Researcher: The target is a ribbon-helix-helix domain-containing protein from Acetobacter, possibly just one domain of it: MSAHLRKRSLILSGHDTSVALEPEFWRVLEDMARQHQQPLPVLVAQMDTERPPFQSLASFLRVQTVLWLQKQPAAHPTETSA

The starting design is a 69-residue minibinder: PSPTERDLALYRDILRELREWLRRFRGSSRALTRLLLVAIRRDERIIPEYERALRRERARSGRGGAAAQ

Predicted starting complex, target first:
Amino acid sequence: MSAHLRKRSLILSGHDTSVALEPEFWRVLEDMARQHQQPLPVLVAQMDTERPPFQSLASFLRVQTVLWLQKQPAAHPTETSA
Amino acid sequence: PSPTERDLALYRDILRELREWLRRFRGSSRALTRLLLVAIRRDERIIPEYERALRRERARSGRGGAAAQ
Repeated sequence: MSAHLRKRSLILSGHDTSVALEPEFWRVLEDMARQHQQPLPVLVAQMDTERPPFQSLASFLRVQTVLWLQKQPAAHPTETSA
Repeated sequence: PSPTERDLALYRDILRELREWLRRFRGSSRALTRLLLVAIRRDERIIPEYERALRRERARSGRGGAAAQ
């Protein structure tokens, strides 16, 4: 499979879970984690606990990325806080 | 359903969702618009590749569904 979606394996609720997202969504999630001073797996695990049961984790993460970016003025590289 | 069919359905669903977000949030954030446009263009390039692969798969199978009777 060409790199259309990038898979990452994460431990969520004690289970190995594979999440596949576009590279640009992973990049934003990494920025979010850095701004929250958390490792990315920790941020994703927190989002998984907030996820409605009817929604896949990948879909939920995409929505959260979109909402976070909508609130962010993209003015400064590392000084813009979530 | 083949892996190609599943992947094609997945990328079509993702593209539909990305386009809806672009429409809904157009002009609200430059960073968001850039992310959505990049992702949409990638999916628009990929989907025809999957459609072509699926057509080749079905041609090789010779309408295997009909022969399954």

Where does it sit?

Modeller: Two binder helices cover the target's His4 and Leu5, its Glu22 to Phe25 stretch, and its helix from Arg62 to Gln70. All structures and outcomes here are computed, with nothing measured in a lab.

Researcher: Binder Ile14 and Phe25, in helix 1, meet target Arg62 and Val66/Gln70 respectively; Ile46, in helix 2, meets target His4. Does I14M/F25H/I46V give better affinity than the parent, our best design so far?

Modeller: No, far poorer predicted affinity, with no reliable pose. The three effects cannot be separated.

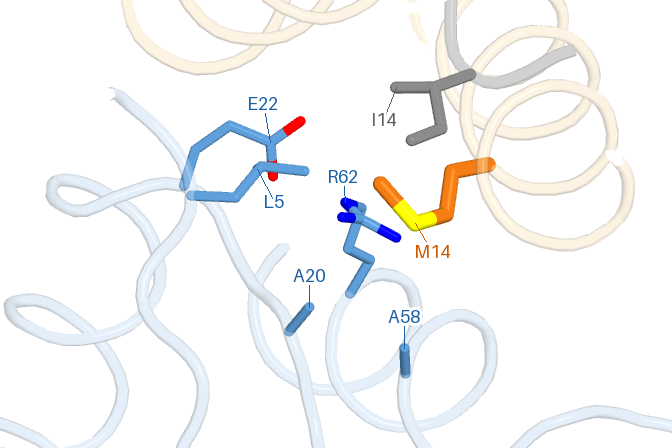
I14M near target Leu5 and Arg62, with the old side chain gray, the new orange and target residues blue. These views use one predicted model apiece and draw its polar contacts as dashes; a bond that most other predictions lack is treated as absent in the text.

Researcher: Binder Ala31, in helix 2, grazes target Leu69. Would you expect A31R to help engagement?

Modeller: Yes, it should help. Arginine rests against Leu69 and forms a salt bridge with target Asp31, probably outweighing binder Leu35's lost contact with Leu69. This candidate becomes the parent.

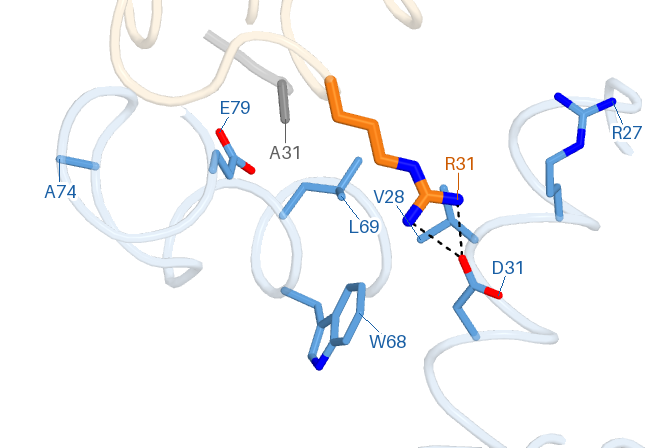
A31R beside target Asp31 and Leu69.

Researcher: Does I46H, at the binder's contact with target His4, weaken the interaction?

Modeller: No, the modelled interaction is essentially unaffected. Histidine keeps that contact, apparently an adequate substitute, but the parent stays.

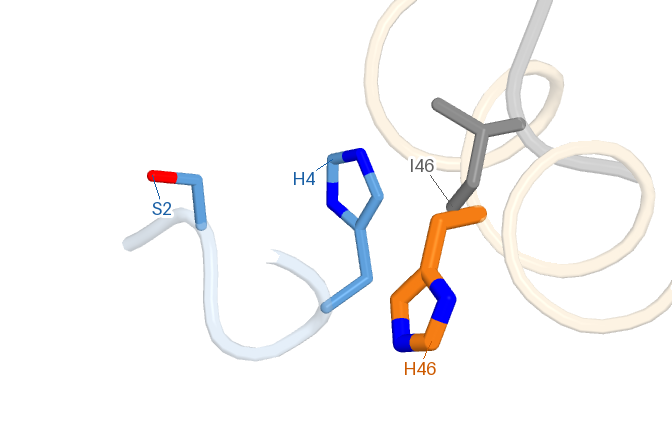
I46H beside target Ser2 and His4.

Researcher: In binder helix 2, Arg30 brushes target Ala75, Ala39 brushes target Phe25, and Arg42 meets target His4 and pairs with Glu24. Does R30I/A39L/R42L help or hurt?

Modeller: It is predicted to hurt badly, leaving no dependable pose. Losing the salt bridge may contribute, though no edit is isolated.

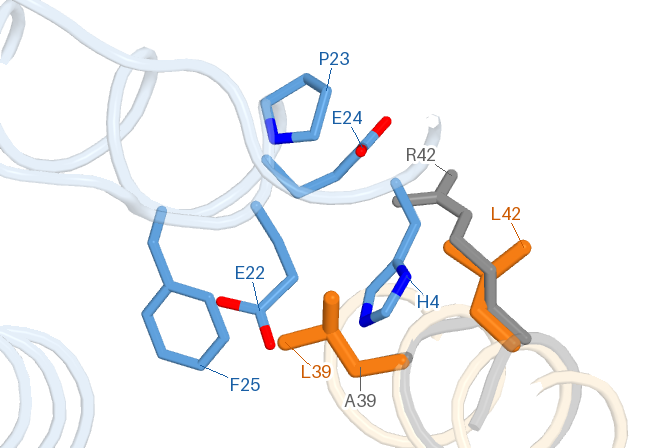
R42L and A39L, overlaid on the parent's pose, near target His4, Glu24 and Phe25.

Researcher: Binder Arg31 pairs with target Asp31. Estimate whether R31E improves, impairs or maintains binding.

Modeller: It likely impairs binding, by the prediction. Glutamate still touches target Leu69 but loses the salt bridge, suggesting that positive charge matters here.

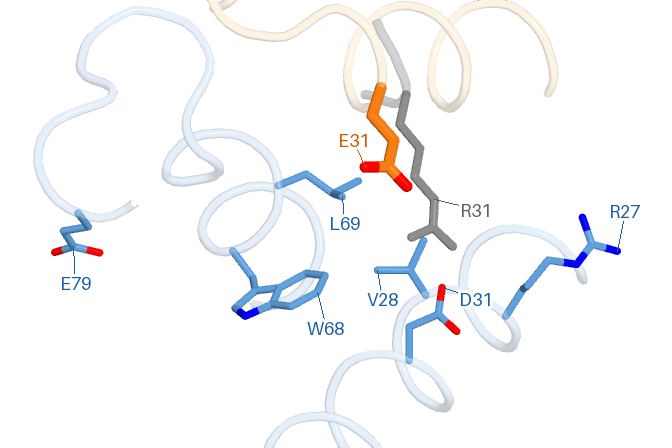
R31E beside target Asp31 and Leu69.

Researcher: Binder Glu17, in helix 1, just reaches target Ser59. How does E17V stack up against the parent?

Modeller: Far behind in predicted binding, with no trustworthy pose. So faint a contact doesn't explain that.

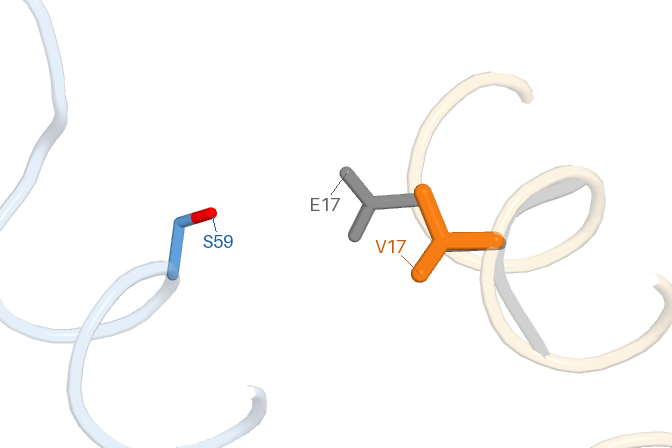
E17V, overlaid on the parent's pose, near target Ser59.

Researcher: Binder Leu32, in helix 2, nestles among target Val66, Leu69 and Gln70. Does L32F give better affinity?

Modeller: No, much poorer computed affinity. The binder's placement becomes uncertain, perhaps because the rigid ring is too bulky for this spot.

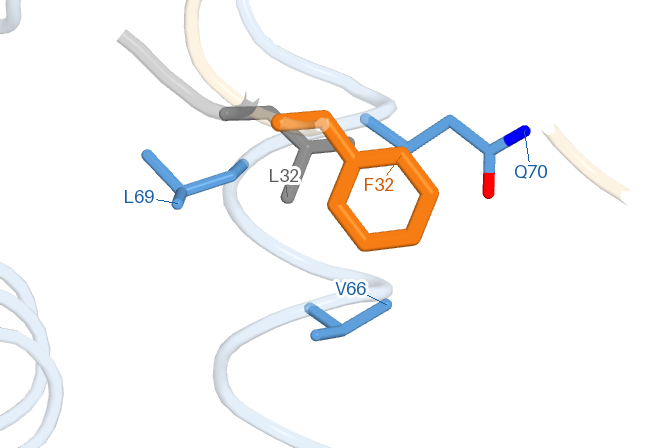
L32F among target Val66, Leu69 and Gln70.

Researcher: Binder Ala39 only skims target Phe25. Would you expect A39V to help engagement?

Modeller: Yes, it should help greatly. Valine lies against target Glu22 and Glu24, probably filling space that alanine leaves empty, and binder Tyr11 gains a hydrogen bond to target Ser2. A39V joins A31R in the parent.

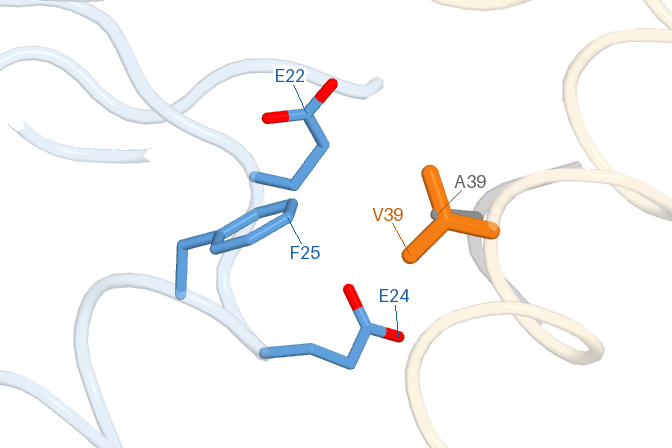
A39V beside target Glu22, Glu24 and Phe25.

Researcher: Binder Asp7, in helix 1, grazes target Ser2. Does D7E weaken the interaction?

Modeller: No, it is predicted to be essentially unchanged. Glutamate preserves the charge and the faint contact, while binder Val38 settles against target Glu24. The edit is not kept.

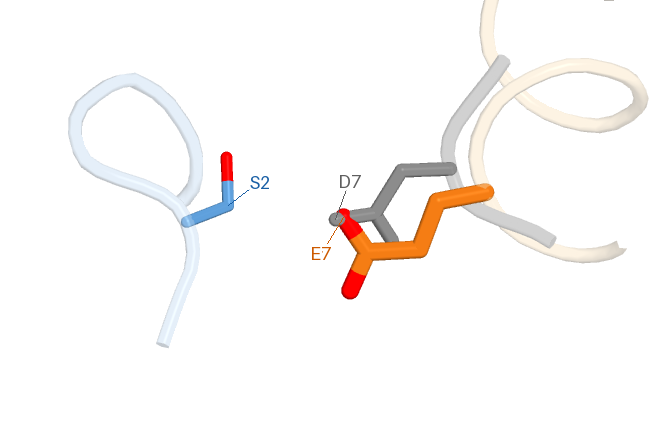
D7E near target Ser2.

Researcher: Binder Arg30 now has no consistent target contact. Does R30P help or hurt?

Modeller: Neither, in the prediction, so the parent stays. Proline also lacks a steady partner, and binder Val38 again meets target Glu24. Sitting at the helix's start probably makes proline tolerable.

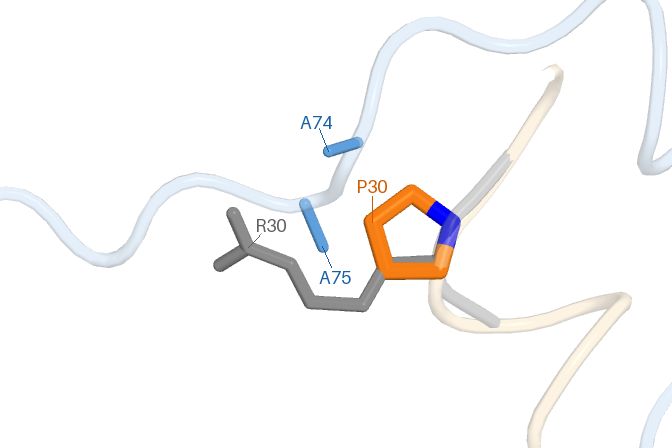
R30P near target Ala74 and Ala75.

Researcher: Binder Trp21, in helix 1, covers target Arg62, Val63 and Val66. Estimate the effect of W21R/R30K/L32V, which also changes the unengaged Arg30 and Leu32 against the same target helix.

Modeller: It likely impairs binding severely, and the modelled pose shifts. Binder Arg21 meets target Leu67 and hydrogen-bonds to Gln70, binder Val32 loses target Val66, and Lys30 stays unengaged. Reduced hydrophobic cover is a plausible cause, though no single edit can be blamed.

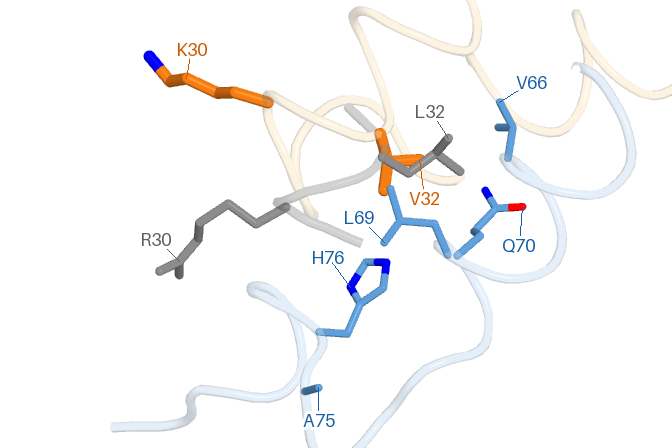
L32V and R30K near target Val66, Leu69, Gln70 and Ala75.

Researcher: Binder Val38, in helix 2, lightly touches target Glu24. How does V38E compare with the parent?

Modeller: Behind it in predicted binding. The two glutamates sit close and probably repel, and binder Tyr11 loses its hydrogen bond to target Ser2.

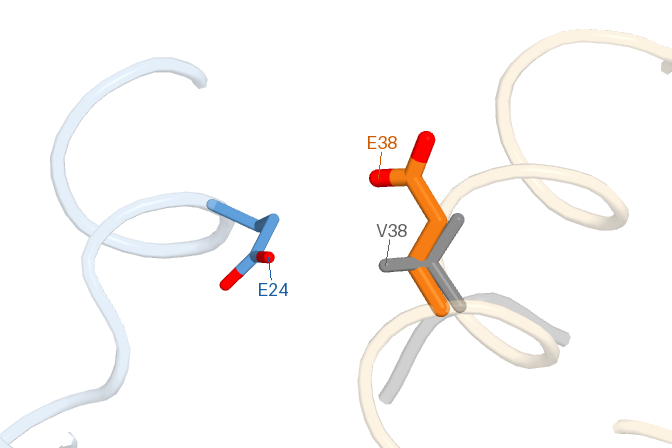
V38E beside target Glu24.

Researcher: Binder Ile14 leans on target Arg62. Does I14E give better affinity?

Modeller: No, far poorer expected affinity, without a convincing pose. Despite the chance of a charge pair, this position seems to need nonpolar contact, perhaps with arginine's hydrocarbon stem.

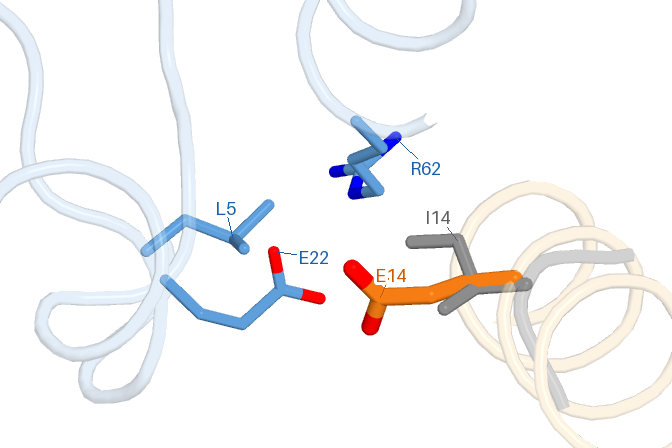
I14E, overlaid on the parent's pose, near target Leu5, Glu22 and Arg62.

Researcher: Binder Ile14 and Phe25 lie along the target's Arg62 to Gln70 helix, while Tyr50, in helix 2, brushes target Ser2. Would you expect I14H/F25R/Y50E to help engagement?

Modeller: No, it should hinder it greatly. No clear pose emerges, possibly because two hydrophobic contacts turn polar at once, but the edits' shares are unknown.

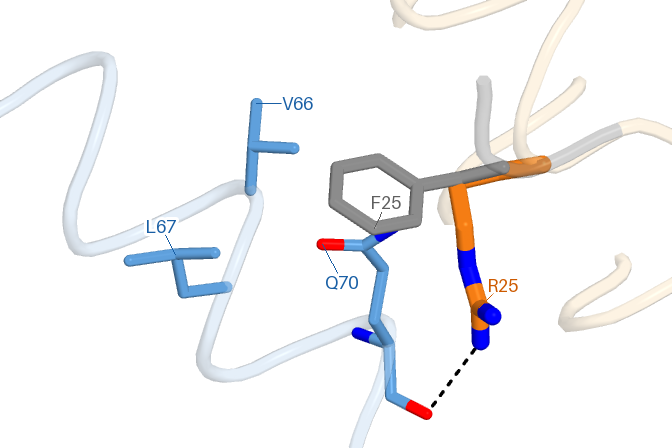
F25R near target Val66, Leu67 and Gln70.

Researcher: Does D7Y, where binder Asp7 skims target Ser2, weaken the interaction?

Modeller: Yes, the modelled interaction weakens sharply. Tyrosine finds no steady partner and binder Tyr11 loses its bond to Ser2, although binder Val38 gains contact with target Glu24, and binder Arg42 and Ile46 with target Ala3. Since glutamate is tolerated, negative charge may matter; the contacts hardly explain so large a drop.

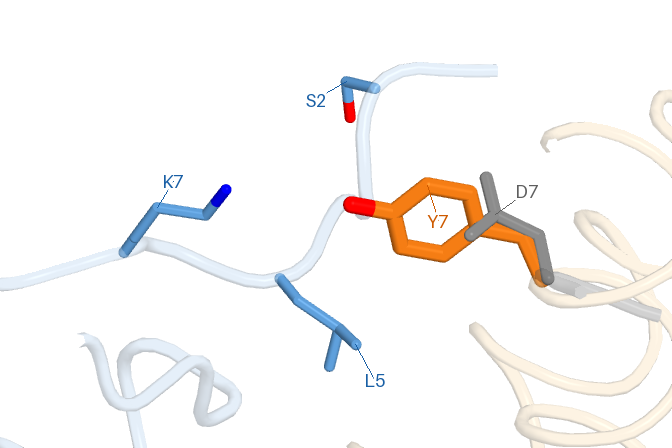
D7Y near target Ser2, Leu5 and Lys7.

Researcher: Binder Glu17 grazes target Ser59, Arg30 is unengaged, and Val38 grazes target Glu24. Does E17D/R30P/V38K help or hurt?

Modeller: It is predicted to help, and all three edits enter the parent. Binder Lys38 lies against target Glu24 and forms a salt bridge with it, while Asp17 and Pro30 make no lasting contact. The bridge is a plausible reason, given V38E's loss and R30P's neutrality, but V38K is not separated from E17D.

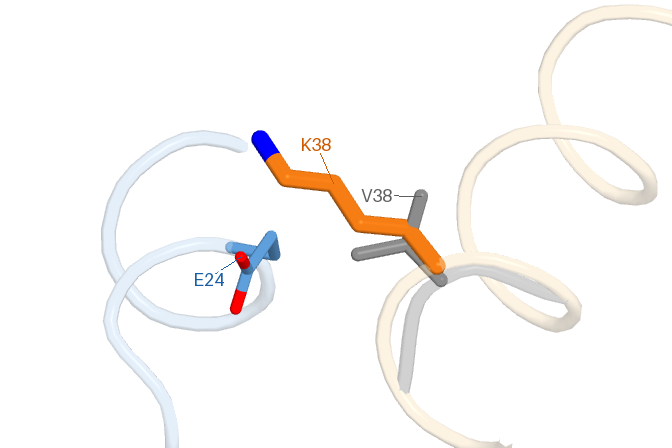
V38K beside target Glu24.

Researcher: Binder Val39 rests on target Glu22 and Glu24. Estimate whether V39S improves, impairs or maintains binding.

Modeller: It is expected to impair binding. Serine hydrogen-bonds to Glu24 but gives up valine's packing, and binder Lys38 loses its salt bridge and sits near target Arg27, a like charge. New contacts from binder Tyr11 and Leu35, to target His4 and Leu69 respectively, apparently don't compensate. Like alanine, serine may be too small.

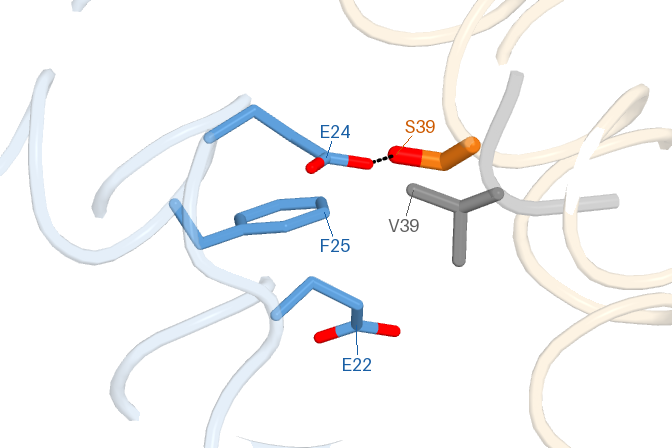
V39S beside target Glu22, Glu24 and Phe25.

Researcher: Which design comes out best overall?

Modeller: The one carrying E17D/R30P/A31R/V38K/A39V, predicted to bind far better than the start, with a confidently modelled interface: PSPTERDLALYRDILRDLREWLRRFRGSSPRLTRLLLKVIRRDERIIPEYERALRRERARSGRGGAAAQ

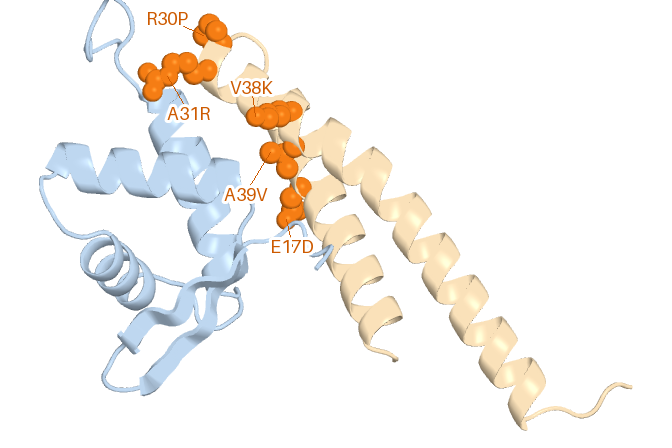
The final complex, with the target pale blue, the binder pale orange and side chains that differ from the start as orange spheres.

Researcher: What does this target want from a binder?

Modeller: The predictions favor a hydrophobic face, binder Ile14, Trp21, Phe25 and Leu32, against the target's Arg62 to Gln70 helix. Single edits support this at 14 and 32; positions 21 and 25 change only in combinations. Binder Leu18 and Leu35 cover target Phe25 but are never varied.

Around target Glu24, they favor a compact nonpolar valine at binder position 39, flanked by positive Lys38 and Arg42. Arginine is also preferred at binder position 31, although its salt bridge is not among the final design's contacts. Position 46 accepts isoleucine or histidine.

On the binder, the predictions argue against glutamate at 14, 31 or 38, phenylalanine at 32 and serine at 39. They also disfavor tyrosine at 7 and valine at 17, so even residues that scarcely reach the target may matter.